# Mutating a minibinder against a DUF86 domain-containing protein

The target was a DUF86 domain-containing protein from Chloroflexota.

Target sequence: MDITPIAARLRVIANSVNALRELGEAPLEEFAATFFLHAAAERGFQVAIQSALDIGAILLAEAGTDIPAEYRDIFPKLAEIGVLPETLAARLVAMAKFRNVLVHLYLEIEVERLYQYIQNNLDDFGEFSQHVGEYITRLAGLDKDATD

Starting binder sequence: GFEETLEEIKEELEELLEEMEEEGDGKFSEDDIYIIKAYIYMSAELIELEKSGKNKKKVKKLSKILIFAFESTADELGLEELEEAKEMLQEGLQ

Folding the sequences together gives this model.
């Protein structure tokens, strides 16, 4: 398996998470009142989730599994094939659903929800990346056994 | 200086926005247009912060975040103009 497209997207996730941590250093009041902060955070969150979904689609295709028609089924399918724990998959689904709400971040309620994800859930992306790396390593070991 | 670099970047983004709106054939979604508009506003806020002369660490921090934003959208949309804006911003921070 060529891991280059997965590795590239994992780097995007890491960079997105770093940007989101920095943006979340501001207090909520400043975050919500400053267009730069919440617009950049919206973008970083969207990019991180999309990159995770893209990796998921690549892995499902490589496993010979049907790629789900709906984005919200990608992470549960990854759990089904052993890439992710079910609890992590559920948290990622919640974030993916919220990503689709972020089209118009002018609503104060959505800015607070984004801020809460930044305060509480950025480590979920690190966990995702770790499980993806472990899965790819397992596949490489299986491929060596199959060709021997 | 860096203020002038930011002004140039904002102008390039405004030109890009005009080009995107002129194509009118559905090549770019409303969300794509919104993102470029957001980057223009973010650049304007960064220019005002730079003009104050009192927030150099904050300007540097936010500029790096804007570089990330430009790179991500340039990759997603295949827009050379955003790649150029990213490079201008990176060079201006040197």
């Amino acid at each position: 398996m060529d891991i280059t497209p997965i590795a590239a997207r994992l780097r995007v996730i890491a960079n997105s998470v770093n940007a989101l941590r920095e943006l979340g250093e501001a207090p909520l009041e400043e975050f919500a009142a400053t267009f730069f902060l919440h617009a950049a955070a919206e973008r970083g969150f969207q990019v991180a989730i999309q990159s995770a979904l893209d990796i998921g689609a690549i892995l499902l295709a490589e496993a010979g599994t049907d790629i789900p028609a709906e984005y919200r089924d990608i992470f549960p399918k990854l759990a089904e094939i052993g890439v992710l724990p079910e609890t992590l998959a559920a948290r990622l689904v919640a974030m993916a659903k919220f990503r689709n709400v972020l089209v118009h971040l002018y609503l104060e309620i959505e800015v607070e929800r984004l801020y809460q994800y930044i305060q509480n859930n950025l480590d979920d992306f690190g966990e995702f990346s770790q499980h993806v790396g472990e899965y790819i390593t397992r596949l490489a070991g299986l491929d060596k056994d199959a060709t021997d | 200086g860096f203020e002038e670099t930011l002004e140039e970047i904002k102008e390039e983004l405004e030109e890009l926005l005009e080009e995107m709106e002129e194509e009118g054939d559905g090549k770019f979604s409303e969300d794509d247009i919104y993102i470029i508009k957001a980057y223009i506003y973010m650049s304007a806020e960064l220019i005002e912060l730079e003009k104050s002369g009192k927030n150099k660490k904050k300007v540097k921090k936010l500029s790096k975040i804007l570089i990330f934003a430009f790179e991500s959208t340039a990759d997603e949309l295949g827009l050379e103009e955003l790649e150029e804006a990213k490079e201008m911003l990176q060079e201006g921070l040197q």

All structures and binding outcomes described here were computed predictions, not laboratory measurements.

## Trial 1: I35T

Ile35, on the binder's second helix, lay against the target's Arg43. Replacing it with threonine raised the predicted affinity, and the mutant became the parent. Thr35 made no persistent contact in this model, but binder Ser72 left target Val47 and formed hydrogen bonds with Arg43. The benefit may have been indirect, with the smaller side chain letting the arginine settle among polar partners.

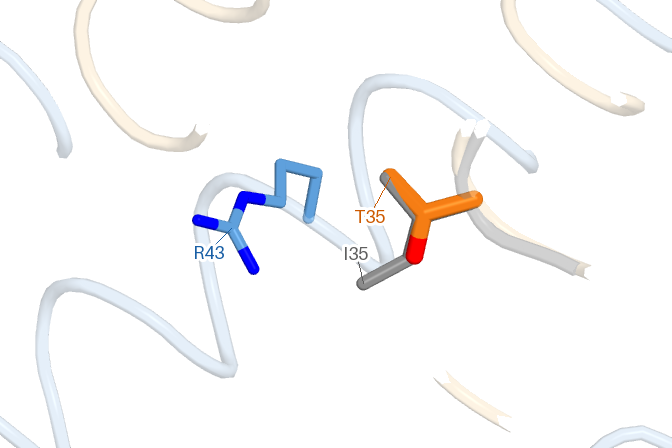
I35T beside target Arg43, with the old side chain in gray, the new one in orange and the target's residues in blue. Here and below, any dashes link polar atoms that lie close in one sampled model; the text counts only contacts that most of the models share.

## Trial 2: A69L

Ala69, on the binder's third helix, had no lasting contact with the target. With leucine there the design ranked better, so the parent now carried both I35T and A69L. Leu69 reached target Ala40 and Arg43, probably filling space that a methyl group had left empty.

Its neighbors adjusted too. Binder Ile65 traded target Phe36 for Ala19, binder Phe68 traded target Ala19 and Gly44 for Val12, and binder Ser72 returned to target Val47.

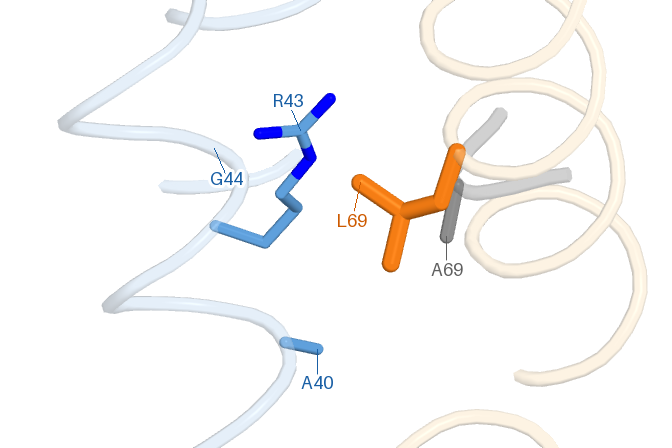
A69L with target Ala40, Arg43 and Gly44.

## Trial 3: I65M

Ile65, a turn away on the binder's third helix, rested on target Ala19 and Leu23. Methionine was predicted to weaken binding greatly and was not kept. Met65 still met Leu23 but lost Ala19. Since both side chains are hydrophobic, shape was the likely issue: branched isoleucine holds its bulk near the backbone, and a slender, flexible chain may have covered this patch less well.

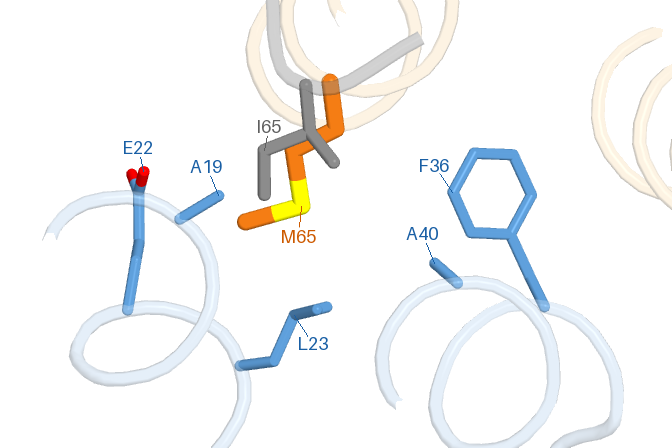
I65M among target Ala19, Glu22, Leu23, Phe36 and Ala40.

## Trial 4: D31E

Asp31, early in the binder's second helix, touched target His104 and hydrogen-bonded to it. Lengthening it to glutamate left the predicted affinity about the same, and the parent stood. Glu31 lay against target Val103 instead, while binder Tyr34 picked up target Tyr106. These contacts may have offset the lost hydrogen bond, or that bond may have been worth little.

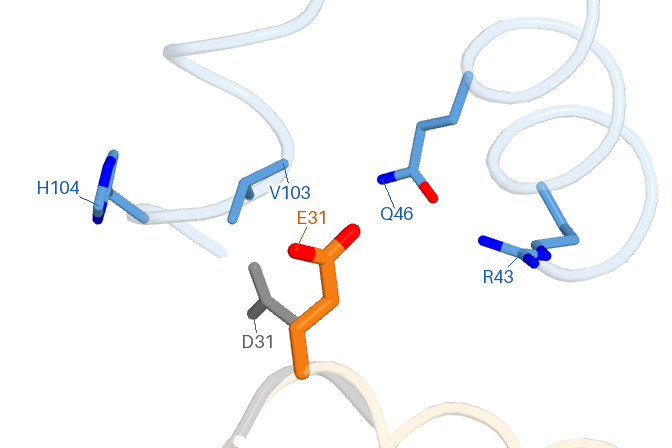
D31E near target Arg43, Gln46, Val103 and His104.

## Trial 5: D31S

Binder Asp31, the partner of target His104, was next shortened to serine. The mutant ranked about level with the parent and was not adopted. Ser31 lost His104 and only grazed target Val103. Removing both the charge and the hydrogen bond at so little cost suggested that neither contributed much.

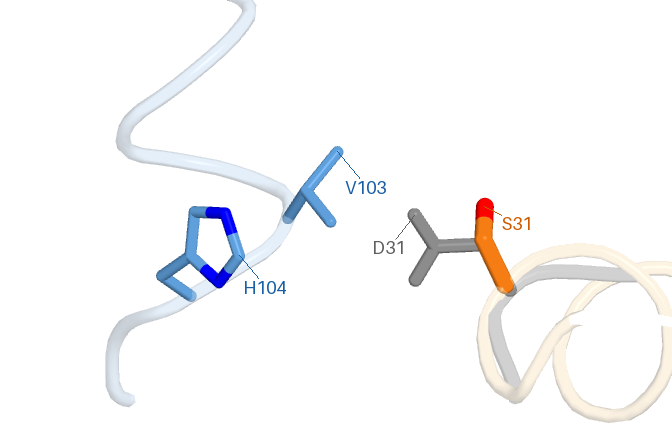
D31S with target Val103 and His104.

## Trial 6: E30M

The binder's Glu30, on the second helix, only brushed target His104. Methionine made no appreciable difference to predicted binding, so the glutamate stayed. Met30 found no stable partner, although binder Asp31 gained contact with target Val103, and binder Tyr34 with target Tyr106. A hydrophobic side chain generally helps when it can be buried, and this one apparently had no target surface to cover.

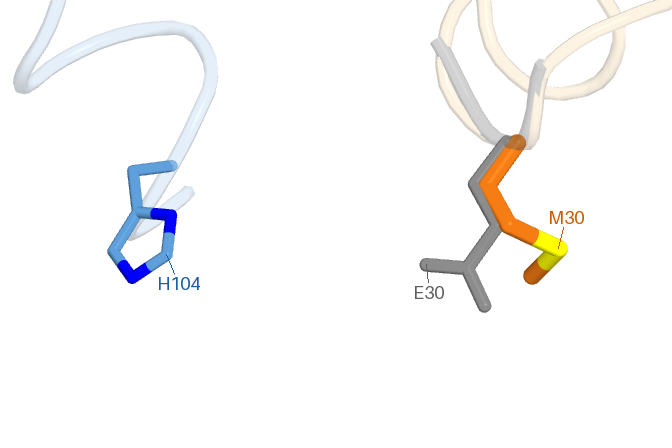
E30M beside target His104.

## Trial 7: Y34H

Tyr34, on the binder's second helix, leaned on target His104 and hydrogen-bonded to its backbone. The histidine mutant ranked much like the parent, which was retained. His34 gave up those interactions and lay against target Tyr106. One ring contact seemed to serve about as well as another here.

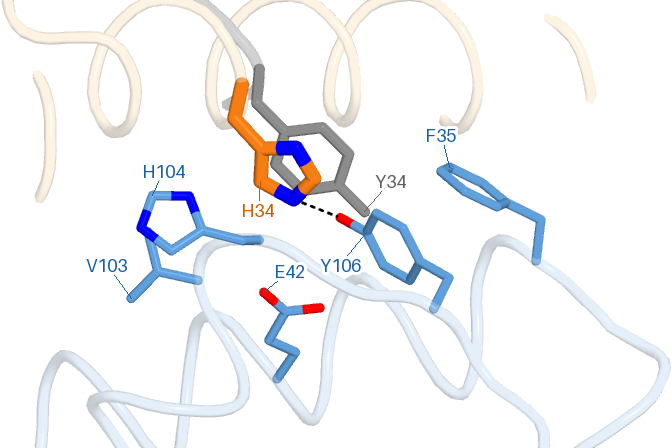
Y34H among target Phe35, Glu42, Val103, His104 and Tyr106.

## Trial 8: K61Q

Lys61, on the binder's third helix, ran alongside target Glu22 and formed a salt bridge with target Glu25. With neutral glutamine, predicted affinity was essentially unchanged, and the lysine was kept. Gln61 hydrogen-bonded to Glu22, but the bridge to Glu25 disappeared, as did one between binder Lys58 and the target's Glu30. Ion pairs in competition with water often yield little net gain, which may explain the tolerance.

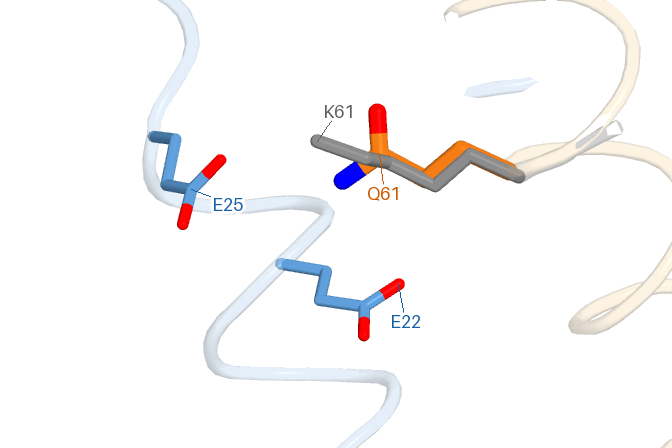
K61Q with target Glu22 and Glu25.

## Trial 9: D31H

Histidine replaced binder Asp31, which in the parent still hydrogen-bonded to target His104. The ranking hardly moved, and the mutation was set aside. His31 formed hydrogen bonds to target Gln46 and the backbone of Leu102, and touched target Val103 and Tyr106. Binder Tyr34 also met Tyr106. The richer network brought no predicted advantage, perhaps because its polar groups had merely exchanged bonds to water for bonds to protein.

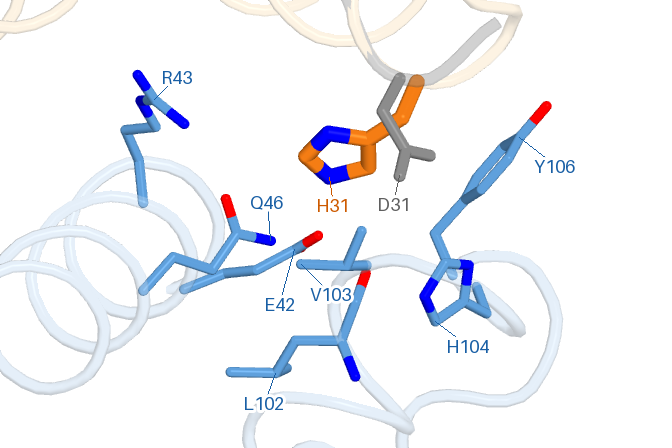
D31H among target residues including Gln46, Leu102, Val103, His104 and Tyr106.

## Trial 10: K61R

This mutation preserved the positive charge of binder Lys61, which touched target Glu22 and paired with Glu25. Arginine was predicted to bind about equally well and did not displace the parent. Arg61 formed salt bridges with both glutamates, and binder Ile65 gained contact with Glu22. Together with the glutamine result, this suggested that charge pairing here had little influence.

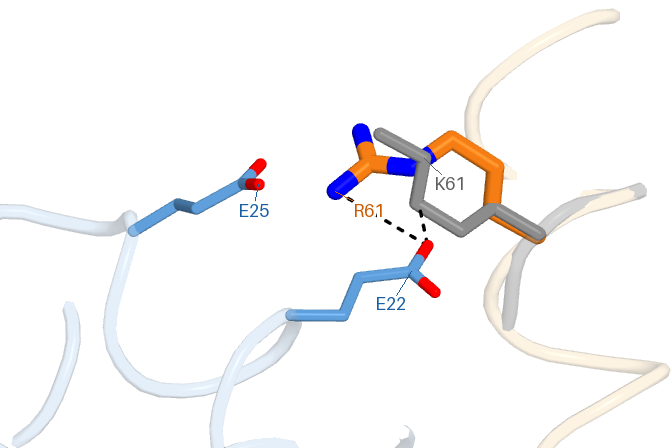
K61R facing target Glu22 and Glu25.

## Trial 11: L62M

Leu62, on the binder's third helix, sat against target Phe36. Exchanging it for methionine gave a similar predicted affinity, and the parent carried on. Met62 held the same contact, while binder Tyr34 gained target Tyr106. Unlike position 65, this site seemed to accept a change of hydrophobic shape.

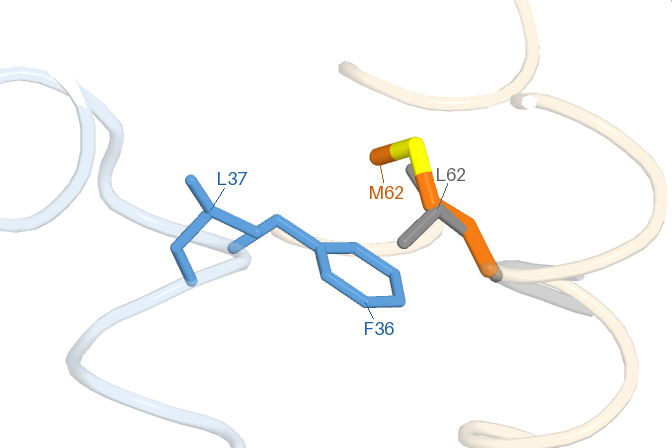
L62M beside target Phe36 and Leu37.

## Trial 12: D31G

Glycine removed the side chain with which binder Asp31 engaged target His104. The design ranked about the same and was not carried forward. Gly31 had no consistent target contact, and binder Tyr34 again met target Tyr106. With glutamate, serine, histidine and glycine all neutral, the side chain at position 31 appeared dispensable.

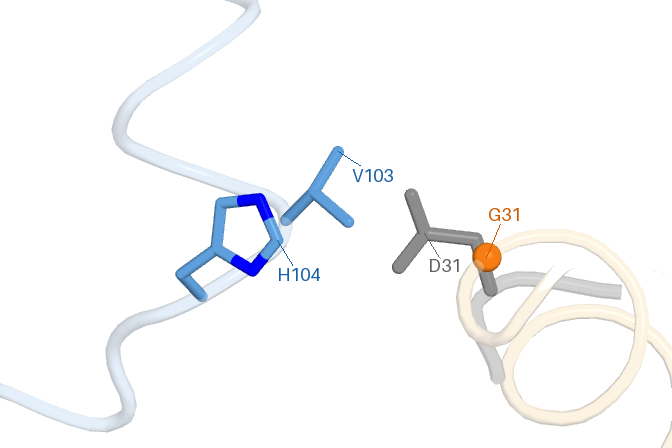
D31G near target Val103 and His104.

## Trial 13: M42L

Met42, on the binder's second helix, nestled among target Phe35, Phe36, Ala39 and Ala40. Predicted affinity was far lower with leucine, so methionine remained. Leu42 lost Ala39 while keeping the other partners. Binder Ala38 also came away from Phe35, and binder Glu45 lost its hydrogen bond to the Phe36 backbone. The shorter, branched leucine probably could not follow methionine's path and disturbed the seating of the adjacent helical turns.

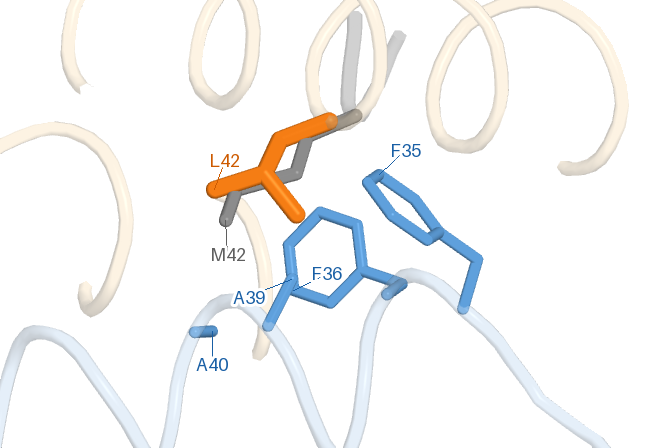
M42L with target Phe35, Phe36, Ala39 and Ala40.

## Trial 14: A38S

Ala38, a turn earlier on the binder's second helix, contacted target Phe35. Serine was predicted neither to strengthen nor to weaken binding noticeably, and the parent was unchanged. Ser38 maintained the contact, and binder Tyr34 gained target Tyr106. Serine was presumably small enough to fit beside the ring despite its hydroxyl.

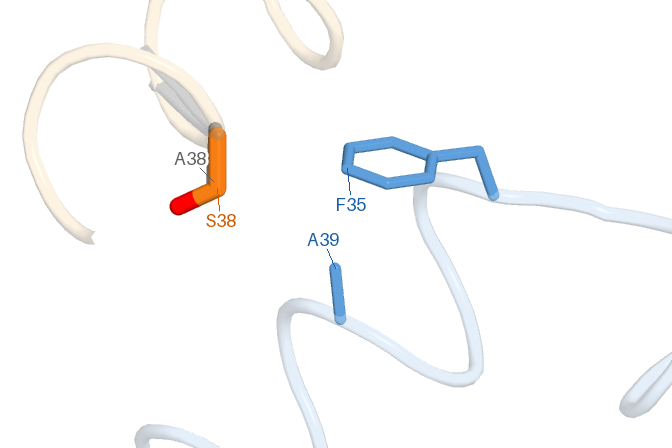
A38S beside target Phe35 and Ala39.

## Trial 15: M42Y

Tyrosine took the place of binder Met42 amid target Phe35, Phe36, Ala39 and Ala40. This design ranked far worse and was discarded. It gave no reliable binding arrangement, so its contacts could not be interpreted. Although aromatic rings often pair well with phenylalanines, a rigid ring with a polar tip may not have fitted the space that methionine occupied.

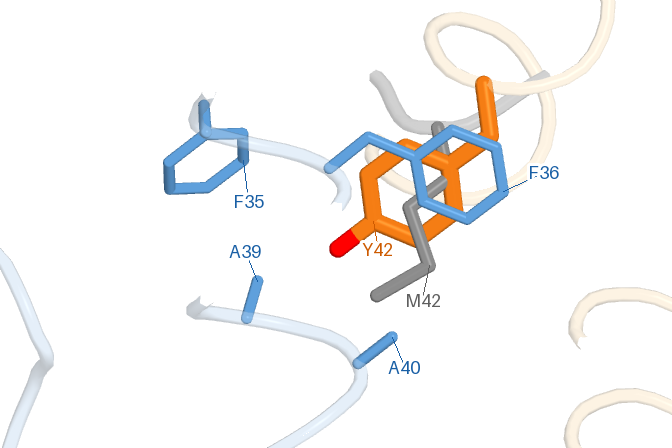
M42Y at the site formed by target Phe35, Phe36, Ala39 and Ala40.

## Trial 16: L62W

Binder Leu62, resting on target Phe36, was enlarged to tryptophan. Predicted affinity stayed close to that of the parent, which kept its place. Trp62 spread across target Thr34, Phe36 and Leu37, and binder Glu45 settled against Phe36, but binder Met42 lost target Ala39. There was evidently room for a large ring, though the added surface may have been offset by a poorer fit at Met42.

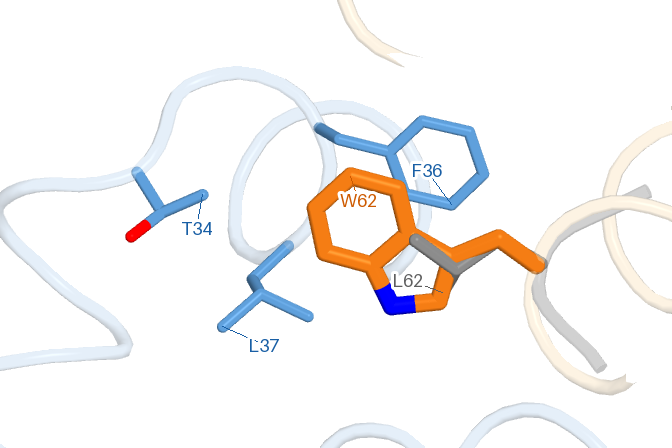
L62W with target Thr34, Phe36 and Leu37.

## Trial 17: M42W

Tryptophan was then substituted for binder Met42, which contacted target Phe35, Phe36, Ala39 and Ala40. The mutation was predicted to weaken binding severely and was rejected. The binder could not be placed on the target with any certainty. Taken with leucine and tyrosine, the result suggested that this site suited a long, unbranched, flexible side chain.

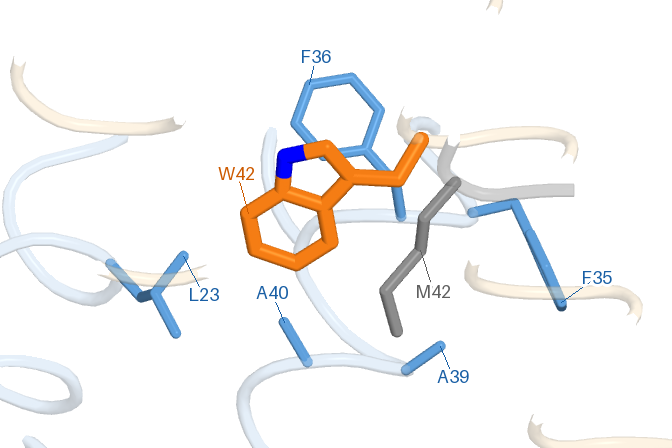
M42W among target Leu23, Phe35, Phe36, Ala39 and Ala40.

## The final design

The best design came from trial 2 and carried I35T and A69L. It ranked far better than the starting binder, and its interface was predicted with confidence.

Final binder sequence: GFEETLEEIKEELEELLEEMEEEGDGKFSEDDIYTIKAYIYMSAELIELEKSGKNKKKVKKLSKILIFLFESTADELGLEELEEAKEMLQEGLQ

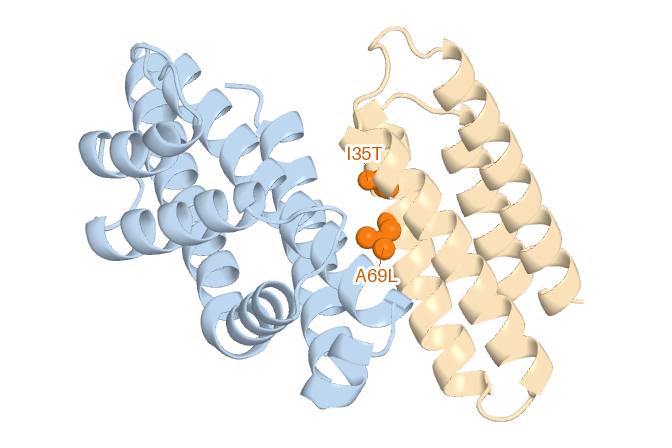
The final complex, with the target in pale blue, the binder in pale orange and the side chains changed by I35T and A69L as orange spheres.

## What this target wants from a binder

The predictions favored closely fitted hydrophobic side chains on the binder's second and third helices. The clearest preferences were methionine at 42 against target Phe35, Phe36, Ala39 and Ala40; isoleucine at 65 against target Ala19 and Leu23; and leucine rather than alanine at 69 against target Ala40 and Arg43.

Threonine was preferred to isoleucine at binder position 35. In the final model it touched target Arg43, which also made a hydrogen bond with binder Thr73 and a salt bridge with binder Glu76. Those two partners were never mutated, so their importance remained untested, as did that of binder Tyr41, Glu45, Leu66 and Phe68.

There was latitude elsewhere in the binder. Position 62 accepted other large hydrophobic residues, position 38 accepted serine, and the mutations at 30, 31, 34 and 61 changed little even when they added hydrogen bonds or salt bridges. The changes to avoid, according to the predictions, were leucine or bulky aromatics at 42 and methionine at 65, where hydrophobicity without the matching shape appeared insufficient.